The target is a hemerythrin domain-containing protein from Streptomyces: MPTTTDAARPREVRTLADKLLEVHDWLREQLGHLRAEAAAHLDARAAHQGPGAPPAPGLGLQIRQRCLEFCDALTFHHTGEDEHVFPGVLEHHPDLREPLARLAAEHRDMARLKERLLALLDDITTTDPEEFRTEFDALAGLLTAHLDHEEGWLVPVLADVPFPPGPPS

The starting design is a minibinder of 83 residues: MTSREELYAAIERESRRIMREMYERGIDPERAADEALAALVARFFPDASEAEKRRIFDEYRRSFLEMLKANIAFYEPGREEEQ

The two are predicted to dock like this:
Amino acid sequence: MPTTTDAARPREVRTLADKLLEVHDWLREQLGHLRAEAAAHLDARAAHQGPGAPPAPGLGLQIRQRCLEFCDALTFHHTGEDEHVFPGVLEHHPDLREPLARLAAEHRDMARLKERLLALLDDITTTDPEEFRTEFDALAGLLTAHLDHEEGWLVPVLADVPFPPGPPS
Amino acid sequence: MTSREELYAAIERESRRIMREMYERGIDPERAADEALAALVARFFPDASEAEKRRIFDEYRRSFLEMLKANIAFYEPGREEEQ
Repeated sequence: MPTTTDAARPREVRTLADKLLEVHDWLREQLGHLRAEAAAHLDARAAHQGPGAPPAPGLGLQIRQRCLEFCDALTFHHTGEDEHVFPGVLEHHPDLREPLARLAAEHRDMARLKERLLALLDDITTTDPEEFRTEFDALAGLLTAHLDHEEGWLVPVLADVPFPPGPPS
Repeated sequence: MTSREELYAAIERESRRIMREMYERGIDPERAADEALAALVARFFPDASEAEKRRIFDEYRRSFLEMLKANIAFYEPGREEEQ
């Protein structure tokens, strides 16, 4: 059991940095679930090939549906950052203009990444398993690197922003 | 609890509801927030004049929109359905 289980009572959200980390950890968790489900499907495919083999796994439609939901959540998250969080940070931290522009550009790269992930999962029943795993891990790595990059720039400044904000004075 | 404390607590709940509706249905979040805030002010300050209600509305609107924007950006789809 990882040491994070000893913190199974999650820290109450007190700043926007806490909120960002919570949603980012949720996204990492969903990506891990997709990876595990895809791996199980591929293992079941391989096990089906011999005499006395168990039945073939299903068509993978549920995995694809979960991937669509993950991609929708990721799009919603990036849109909210581009339209609301980044402008708010820039207002109070104009020195972050260039890193925020790079993060927004990465969101456009993530849009292409989402298309590649969906296309990969559409072919899970027929794609060579090693080719599938290599491409999935590459895509997941790019997403994880983006989350890490964003946290590096945003956590220090969002740690000073209480959430929820207090009532007006 | 004062009426202003009650209003603010209700604003917090409404911001989460509006965020879910925006995610699920694509509603205009600023229009929904303005409508919700007007209704909440009327509910918690029923004896206030229209001018007083307008002042309270203007007083809380910025905080409501800031809270809503943060909730939208950090929404965790699916987590809320477990509650």

The site has a helical part and a loop part. The target's helices present a largely nonpolar pocket lined by Leu16, Lys19, Leu20, Val23 and His77, with Trp26 and Phe76 nearby, while its proline-rich loop runs from Phe163 to Pro168. The binder meets these surfaces with its first and third helices and the loop after the third. All structures and binding outcomes here come from computed models rather than measurements. Each step is compared with the reference, the best design so far, which is initially the starting design.

## Step 1: Positions 8 and 12

Changing binder tyrosine 8 to tryptophan and glutamate 12 to lysine is predicted to impair binding. In the reference's first helix, Tyr8 hydrogen-bonds to the backbone of target Pro165 and lies against Gly166 and Pro167, while binder Glu12 only grazes target Pro164. The variant cannot be placed reliably. Tryptophan may fail to reproduce the hydroxyl's bond, but the charge reversal could also contribute.

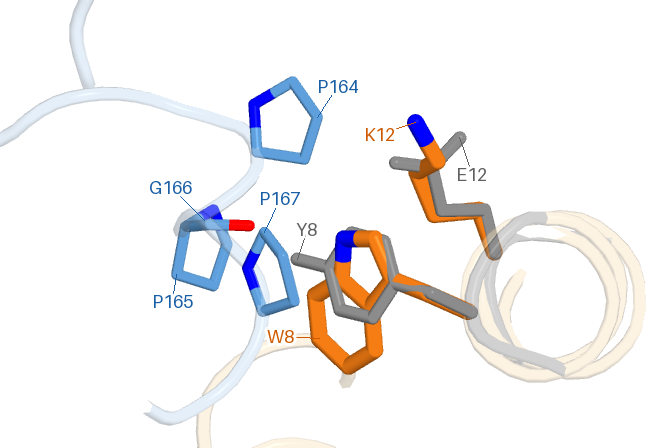
Tyrosine 8 to tryptophan and glutamate 12 to lysine are overlaid on the reference pose, with old side chains gray, new ones orange and target Pro164 to Pro167 blue. Here and below, any dashes link polar atoms that lie close in one sampled model; a bond that most other predictions lack is treated as absent in the text.

## Step 2: Positions 67 and 74

Methionine 67 to tyrosine, with phenylalanine 74 to isoleucine, is predicted to impair binding severely. From the binder's third helix, Met67 normally rests on target Phe163 and Pro165, and binder Phe74 occupies the pocket. No dependable complex emerges. Isoleucine may underfill the pocket, or the rigid tyrosine may fit the loop poorly.

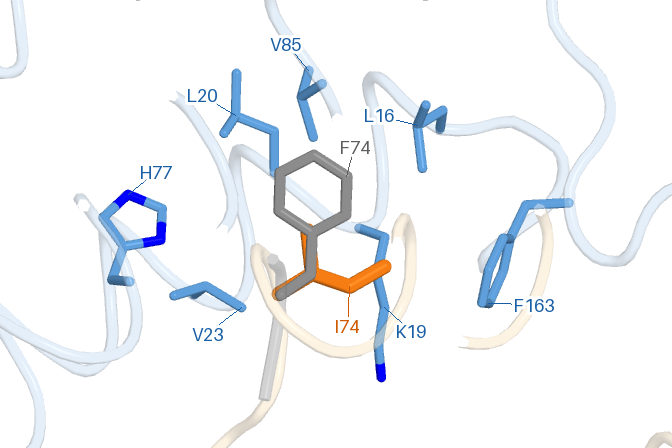
Phenylalanine 74 to isoleucine is shown among target Leu16, Lys19, Leu20, Val23 and His77.

## Step 3: Positions 71 and 74

A large loss of predicted binding follows from changing asparagine 71 to isoleucine and phenylalanine 74 to aspartate. Binder Asn71 only brushes target Phe163, so suspicion falls on the aspartate: burying a carboxylate among leucines is costly. The new contacts are uncertain, and neither substitution is isolated.

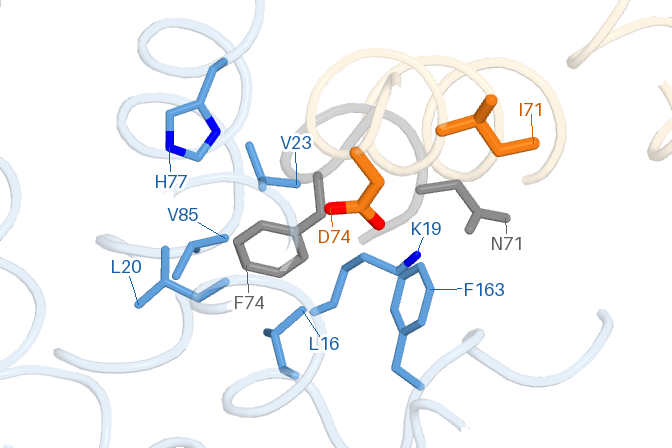
Phenylalanine 74 to aspartate and asparagine 71 to isoleucine appear with target Leu16, Leu20, Val23 and Phe163.

## Step 4: Positions 74 and 75

Phenylalanine 74 to aspartate, now paired with tyrosine 75 to phenylalanine, is again expected to impair binding greatly. Binder Tyr75 leans on target Phe76, and phenylalanine preserves its ring. Although the variant has no reliable placement, the shared aspartate seems the likelier cause.

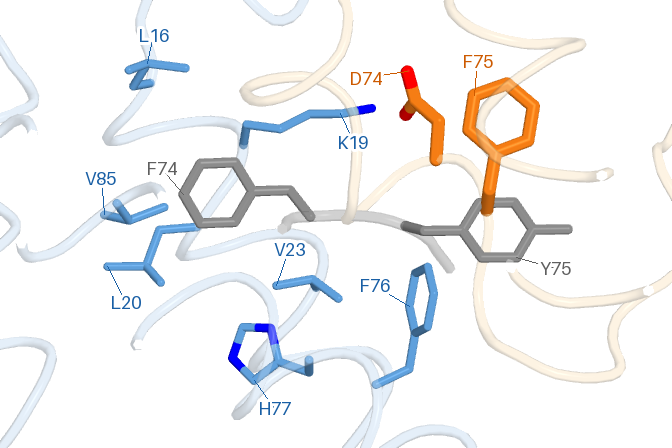
Phenylalanine 74 to aspartate and tyrosine 75 to phenylalanine are overlaid on the reference pose near target Leu20, Val23 and Phe76.

## Step 5: Positions 22 and 77

Changing methionine 22 to phenylalanine and proline 77 to leucine sharply impairs predicted binding. Binder Met22 touches target Phe76, and binder Pro77 sits against target Trp26 and Ala73. The variant's position is unresolved. Losing proline's rigidity could loosen the binder's loop, and a ring at position 22 could crowd its neighbors.

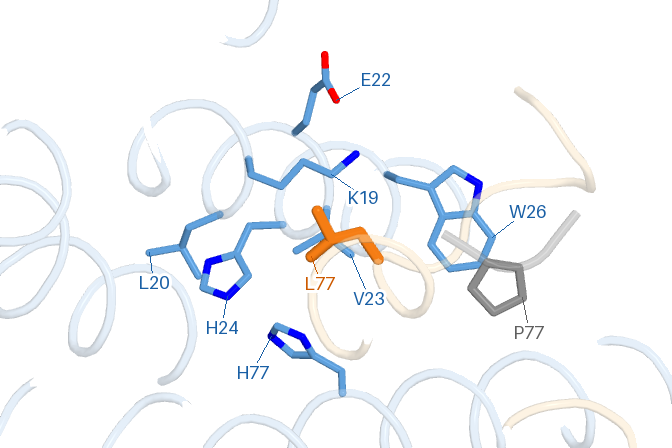
Proline 77 to leucine is overlaid on the reference pose beside target Glu22, Val23 and Trp26.

## Step 6: Positions 60 and 75

Together, tyrosine 60 to asparagine and tyrosine 75 to valine are predicted to impair binding heavily. The two binder rings cover target Pro168 and Phe76, respectively. Smaller side chains plausibly give up packing on both parts of the site, though the model is too uncertain to show this.

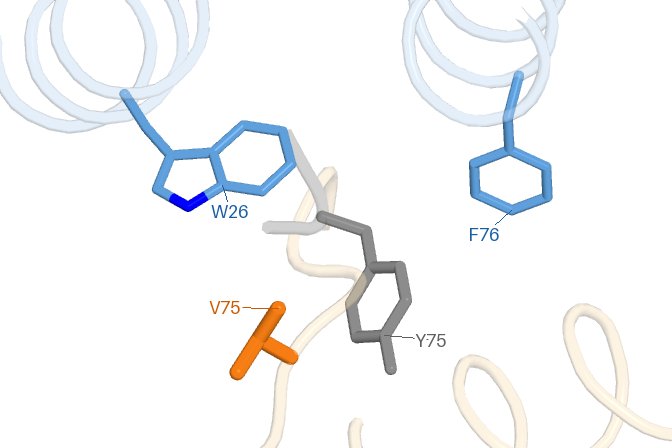
Tyrosine 75 to valine is overlaid on the reference pose with target Trp26 and Phe76.

## Step 7: Position 8

Tyrosine 8 to isoleucine is predicted to impair binding greatly. Isoleucine is shorter and its side chain cannot donate a hydrogen bond to the backbone of target Pro165. No trustworthy arrangement is found, but the result suggests that reach and hydrogen bonding matter here.

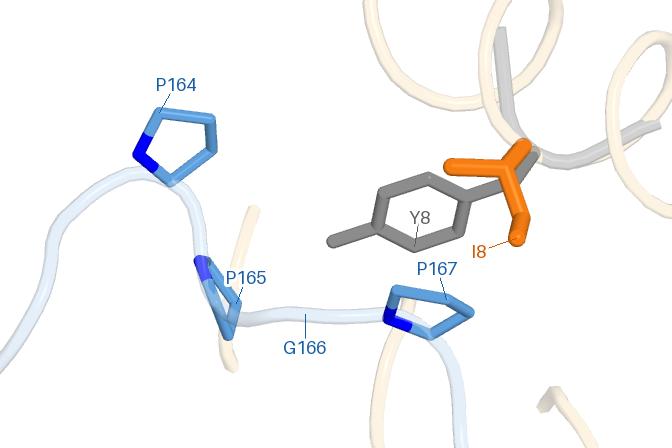
Tyrosine 8 to isoleucine is overlaid on the reference pose alongside target Pro164 to Pro167.

## Step 8: Position 76

Glutamate 76 to isoleucine is predicted to improve binding greatly. In the binder's loop, Glu76 contacts target Val23 and Trp26 and hydrogen-bonds to the Val23 backbone, but it also lies near the like charge of target Glu22. Isoleucine gives up the bond and packs against all three. Elsewhere, binder Tyr23 gains a hydrogen bond to the backbone of target Ala73. Replacing repulsion with nonpolar contact probably explains the gain, and this variant becomes the reference.

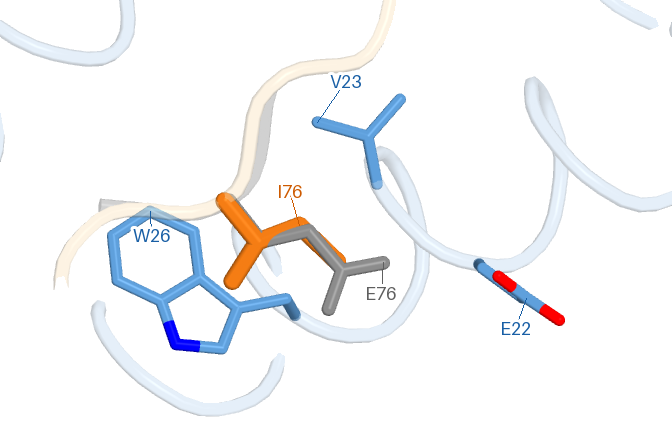
Glutamate 76 to isoleucine is shown with target Glu22, Val23 and Trp26.

## Step 9: Position 75

With tyrosine 75 changed to glutamine, predicted binding falls steeply. Binder Gln75 leaves target Phe76 and only skims target Lys19 and Val23, and binder Tyr23 loses its new hydrogen bond. A flexible polar side chain appears a poor replacement for ring-to-ring packing.

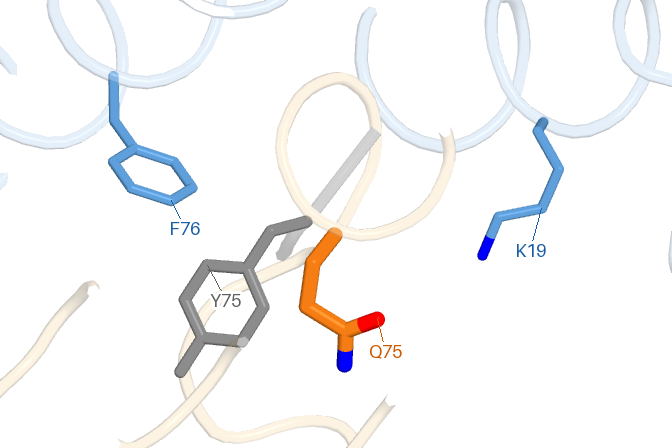
Tyrosine 75 to glutamine is shown with target Lys19 and Phe76.

## Step 10: Positions 19 and 63

Changing methionine 19 to alanine and serine 63 to valine strongly improves predicted binding. Binder position 19 scarcely reaches target Phe76 in either form. In the third helix, binder Ser63 contacts target Pro168, whereas valine contacts Pro165 as well. Binder Tyr8 shifts its backbone hydrogen bond from target Pro165 to Gly166, and binder Tyr23 loses its bond to target Ala73.

Valine's methyl groups suit the nonpolar proline rings, which offers a plausible explanation, but the two substitutions cannot be credited separately. Both join Ile76 in the new reference.

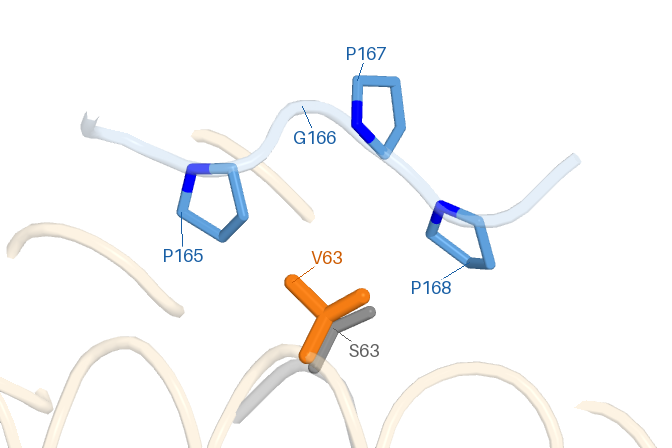
Serine 63 to valine appears beside target Pro165 to Pro168.

## Step 11: Position 8

Tyrosine 8 to arginine leaves predicted binding about the same. Arginine trades the ring's packing for hydrogen bonds to the backbones of both target Pro165 and Gly166, and binder Glu12 settles against target Pro164. A long, flexible donor can apparently compensate where isoleucine cannot. The reference keeps tyrosine.

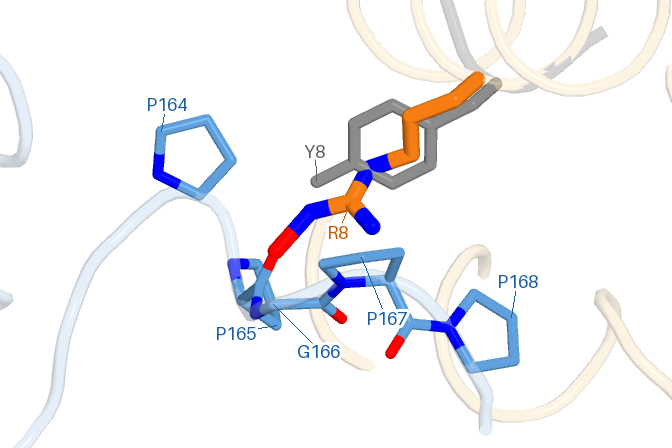
Tyrosine 8 to arginine is shown along target Pro164 to Pro168.

## Step 12: Positions 67 and 75

Methionine 67 to tryptophan, combined with tyrosine 75 to methionine, is predicted to impair binding severely. Binder Trp67 adds target Phe163 and Pro164 to the existing Pro165 contact, binder Met75 still touches target Phe76, and binder Tyr8 returns its hydrogen bond to target Pro165. These contacts do not explain the loss, although removing the ring at position 75 again accompanies a poor result.

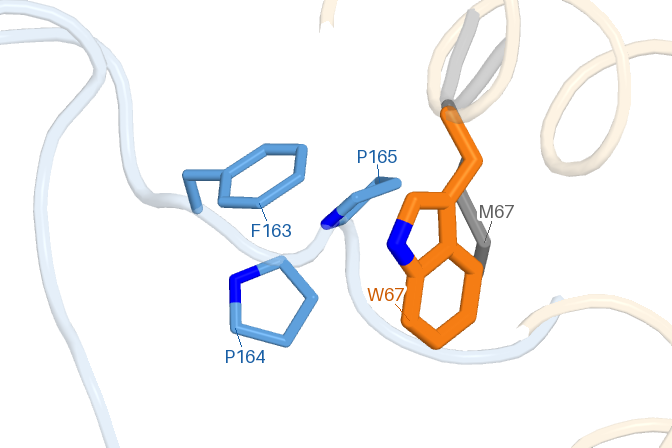
Methionine 67 to tryptophan is shown with target Phe163, Pro164 and Pro165.

## Step 13: Position 70

Changing alanine 70 to leucine has little effect on predicted binding. From the binder's third helix, leucine reaches target Leu16 as well as Phe163, and binder Glu66 and Met67 gain contacts with the target loop. However, binder Phe74 loses touch with target Val23 and His77. The gains and losses may cancel, and alanine stays.

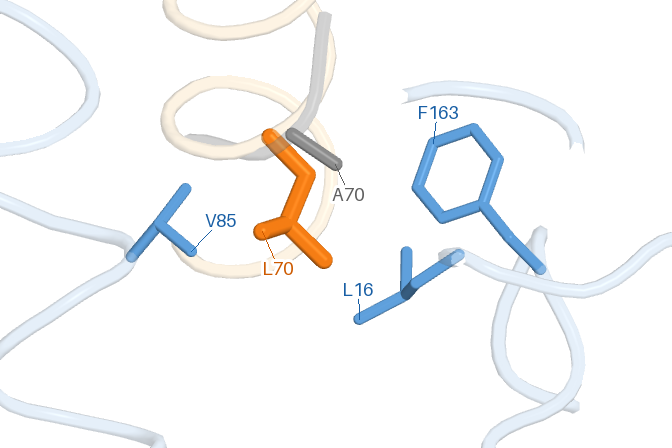
Alanine 70 to leucine appears with target Leu16, Val85 and Phe163.

## Step 14: Positions 23 and 77

Tyrosine 23 to isoleucine and proline 77 to isoleucine together are expected to impair binding greatly. Binder Ile23 keeps target Phe76 but loses Asp72 and Ala73, while binder Ile77 exchanges target Trp26 for Phe76. Binder Met22 and Ile72 also leave target Phe76. This disrupted packing seems to outweigh a new salt bridge between binder Arg79 and target Glu22.

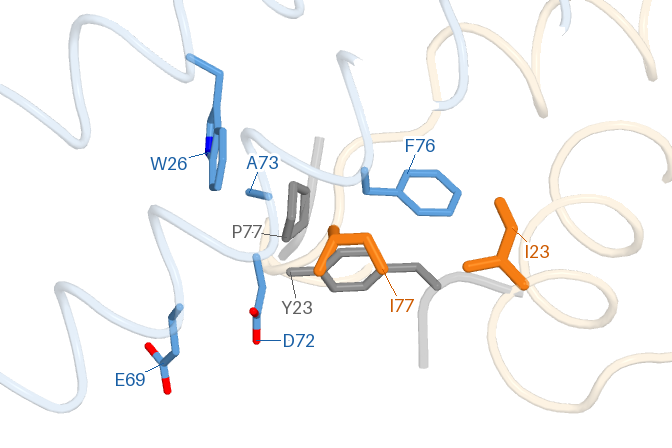
Proline 77 to isoleucine and tyrosine 23 to isoleucine are shown with target Trp26, Asp72, Ala73 and Phe76.

## Step 15: Position 23

After tyrosine 23 is changed to phenylalanine, predicted binding is essentially unaltered. Either ring covers target Asp72, Ala73 and Phe76, which suggests that the hydroxyl is dispensable. The reference is retained.

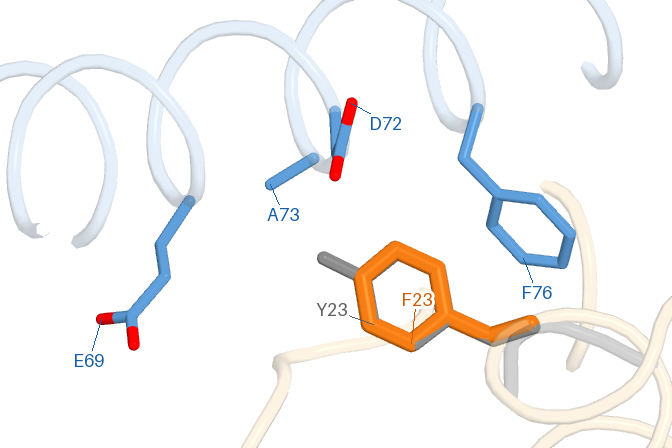
Tyrosine 23 to phenylalanine appears beside target Glu69, Asp72, Ala73 and Phe76.

## Step 16: Position 74

Phenylalanine 74 to tryptophan is predicted to impair binding. The larger ring keeps most pocket contacts, reaches target Leu158 and hydrogen-bonds to target Glu81, but loses target His77. Binder Asn71 and Arg79 also gain polar interactions. The contacts give no clear reason for the decline, though the pocket may simply match phenylalanine's shape better.

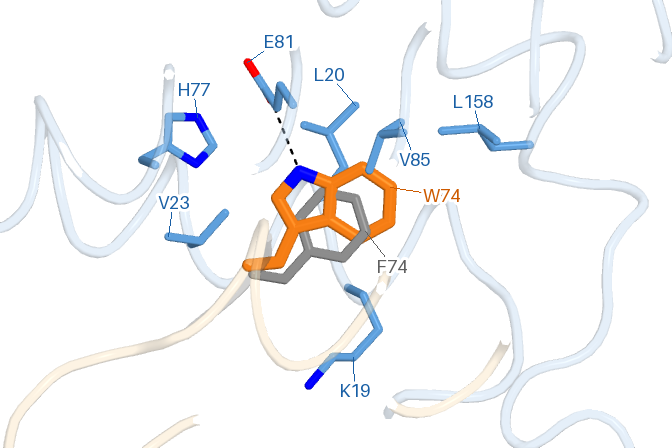
Phenylalanine 74 to tryptophan is shown among target Leu20, His77, Glu81, Val85 and Leu158.

## Step 17: Position 70

Alanine 70 to aspartate makes no appreciable difference to predicted binding. Like leucine, aspartate touches target Leu16 in addition to Phe163. Tolerance of such different side chains suggests a partly exposed position. The substitution is not carried forward.

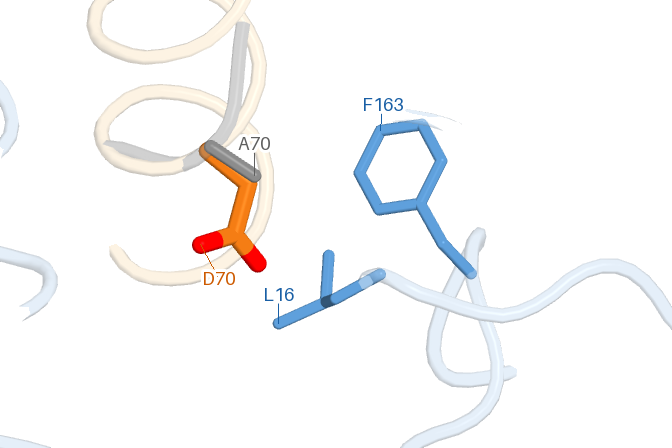
Alanine 70 to aspartate is shown with target Leu16 and Phe163.

## Step 18: Position 22

Changing methionine 22 to tryptophan impairs predicted binding. Tryptophan maintains contact with target Phe76, but binder Ile72 and Tyr75 lose theirs. The bulky indole probably displaces them, and a salt bridge from binder Arg79 to target Glu22 does not appear to compensate.

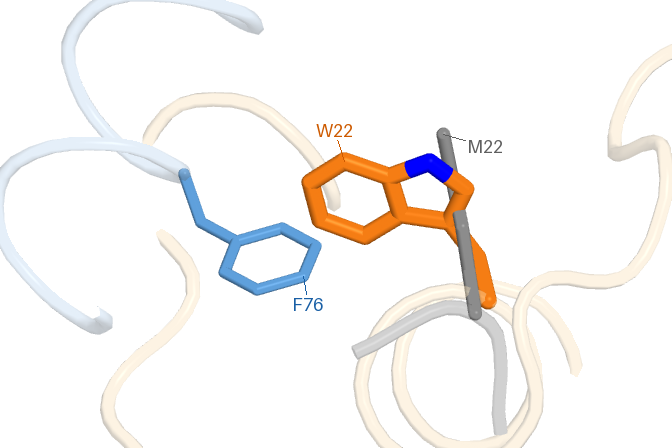
Methionine 22 to tryptophan appears next to target Phe76.

## The resulting design

The best design overall comes from step 10. It carries methionine 19 to alanine, serine 63 to valine and glutamate 76 to isoleucine, has a confidently modelled interface and is predicted to bind far better than the start.

Its sequence is: MTSREELYAAIERESRRIAREMYERGIDPERAADEALAALVARFFPDASEAEKRRIFDEYRRVFLEMLKANIAFYIPGREEEQ

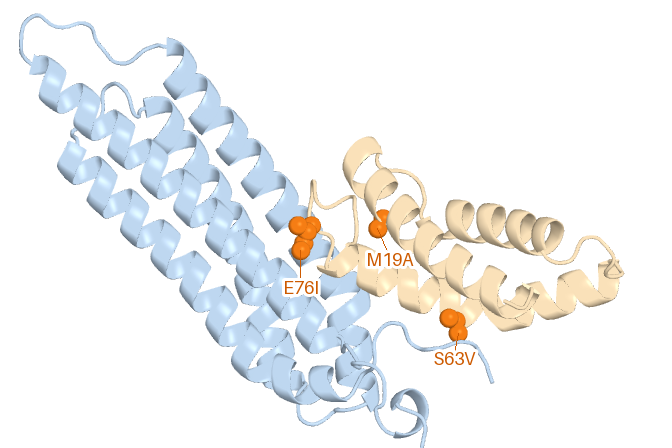
The whole final complex shows the target in pale blue and the binder in pale orange, with side chains that differ from the start as orange spheres.

On the target's helices, the predictions favor closely fitted nonpolar side chains. Binder Phe74 fills the pocket, and rings at binder positions 23 and 75 surround target Phe76 together with binder Met22 and Ile72. Beside target Glu22 and Trp26, the preferred binder residues are an uncharged, hydrophobic one at 76 and proline at 77.

Along the target's proline-rich loop, the predictions favor a long hydrogen-bond donor, tyrosine or arginine, at binder position 8, and valine at 63, tested only alongside alanine at 19. Binder Tyr60 and Met67 seem worth keeping, although they, like Pro77, are varied only in paired substitutions. Position 70 is permissive.

The predictions argue against a negative charge at binder position 74 or 76, removal of the ring at 75, and tryptophan at 22 or 74, even where it brings new contacts.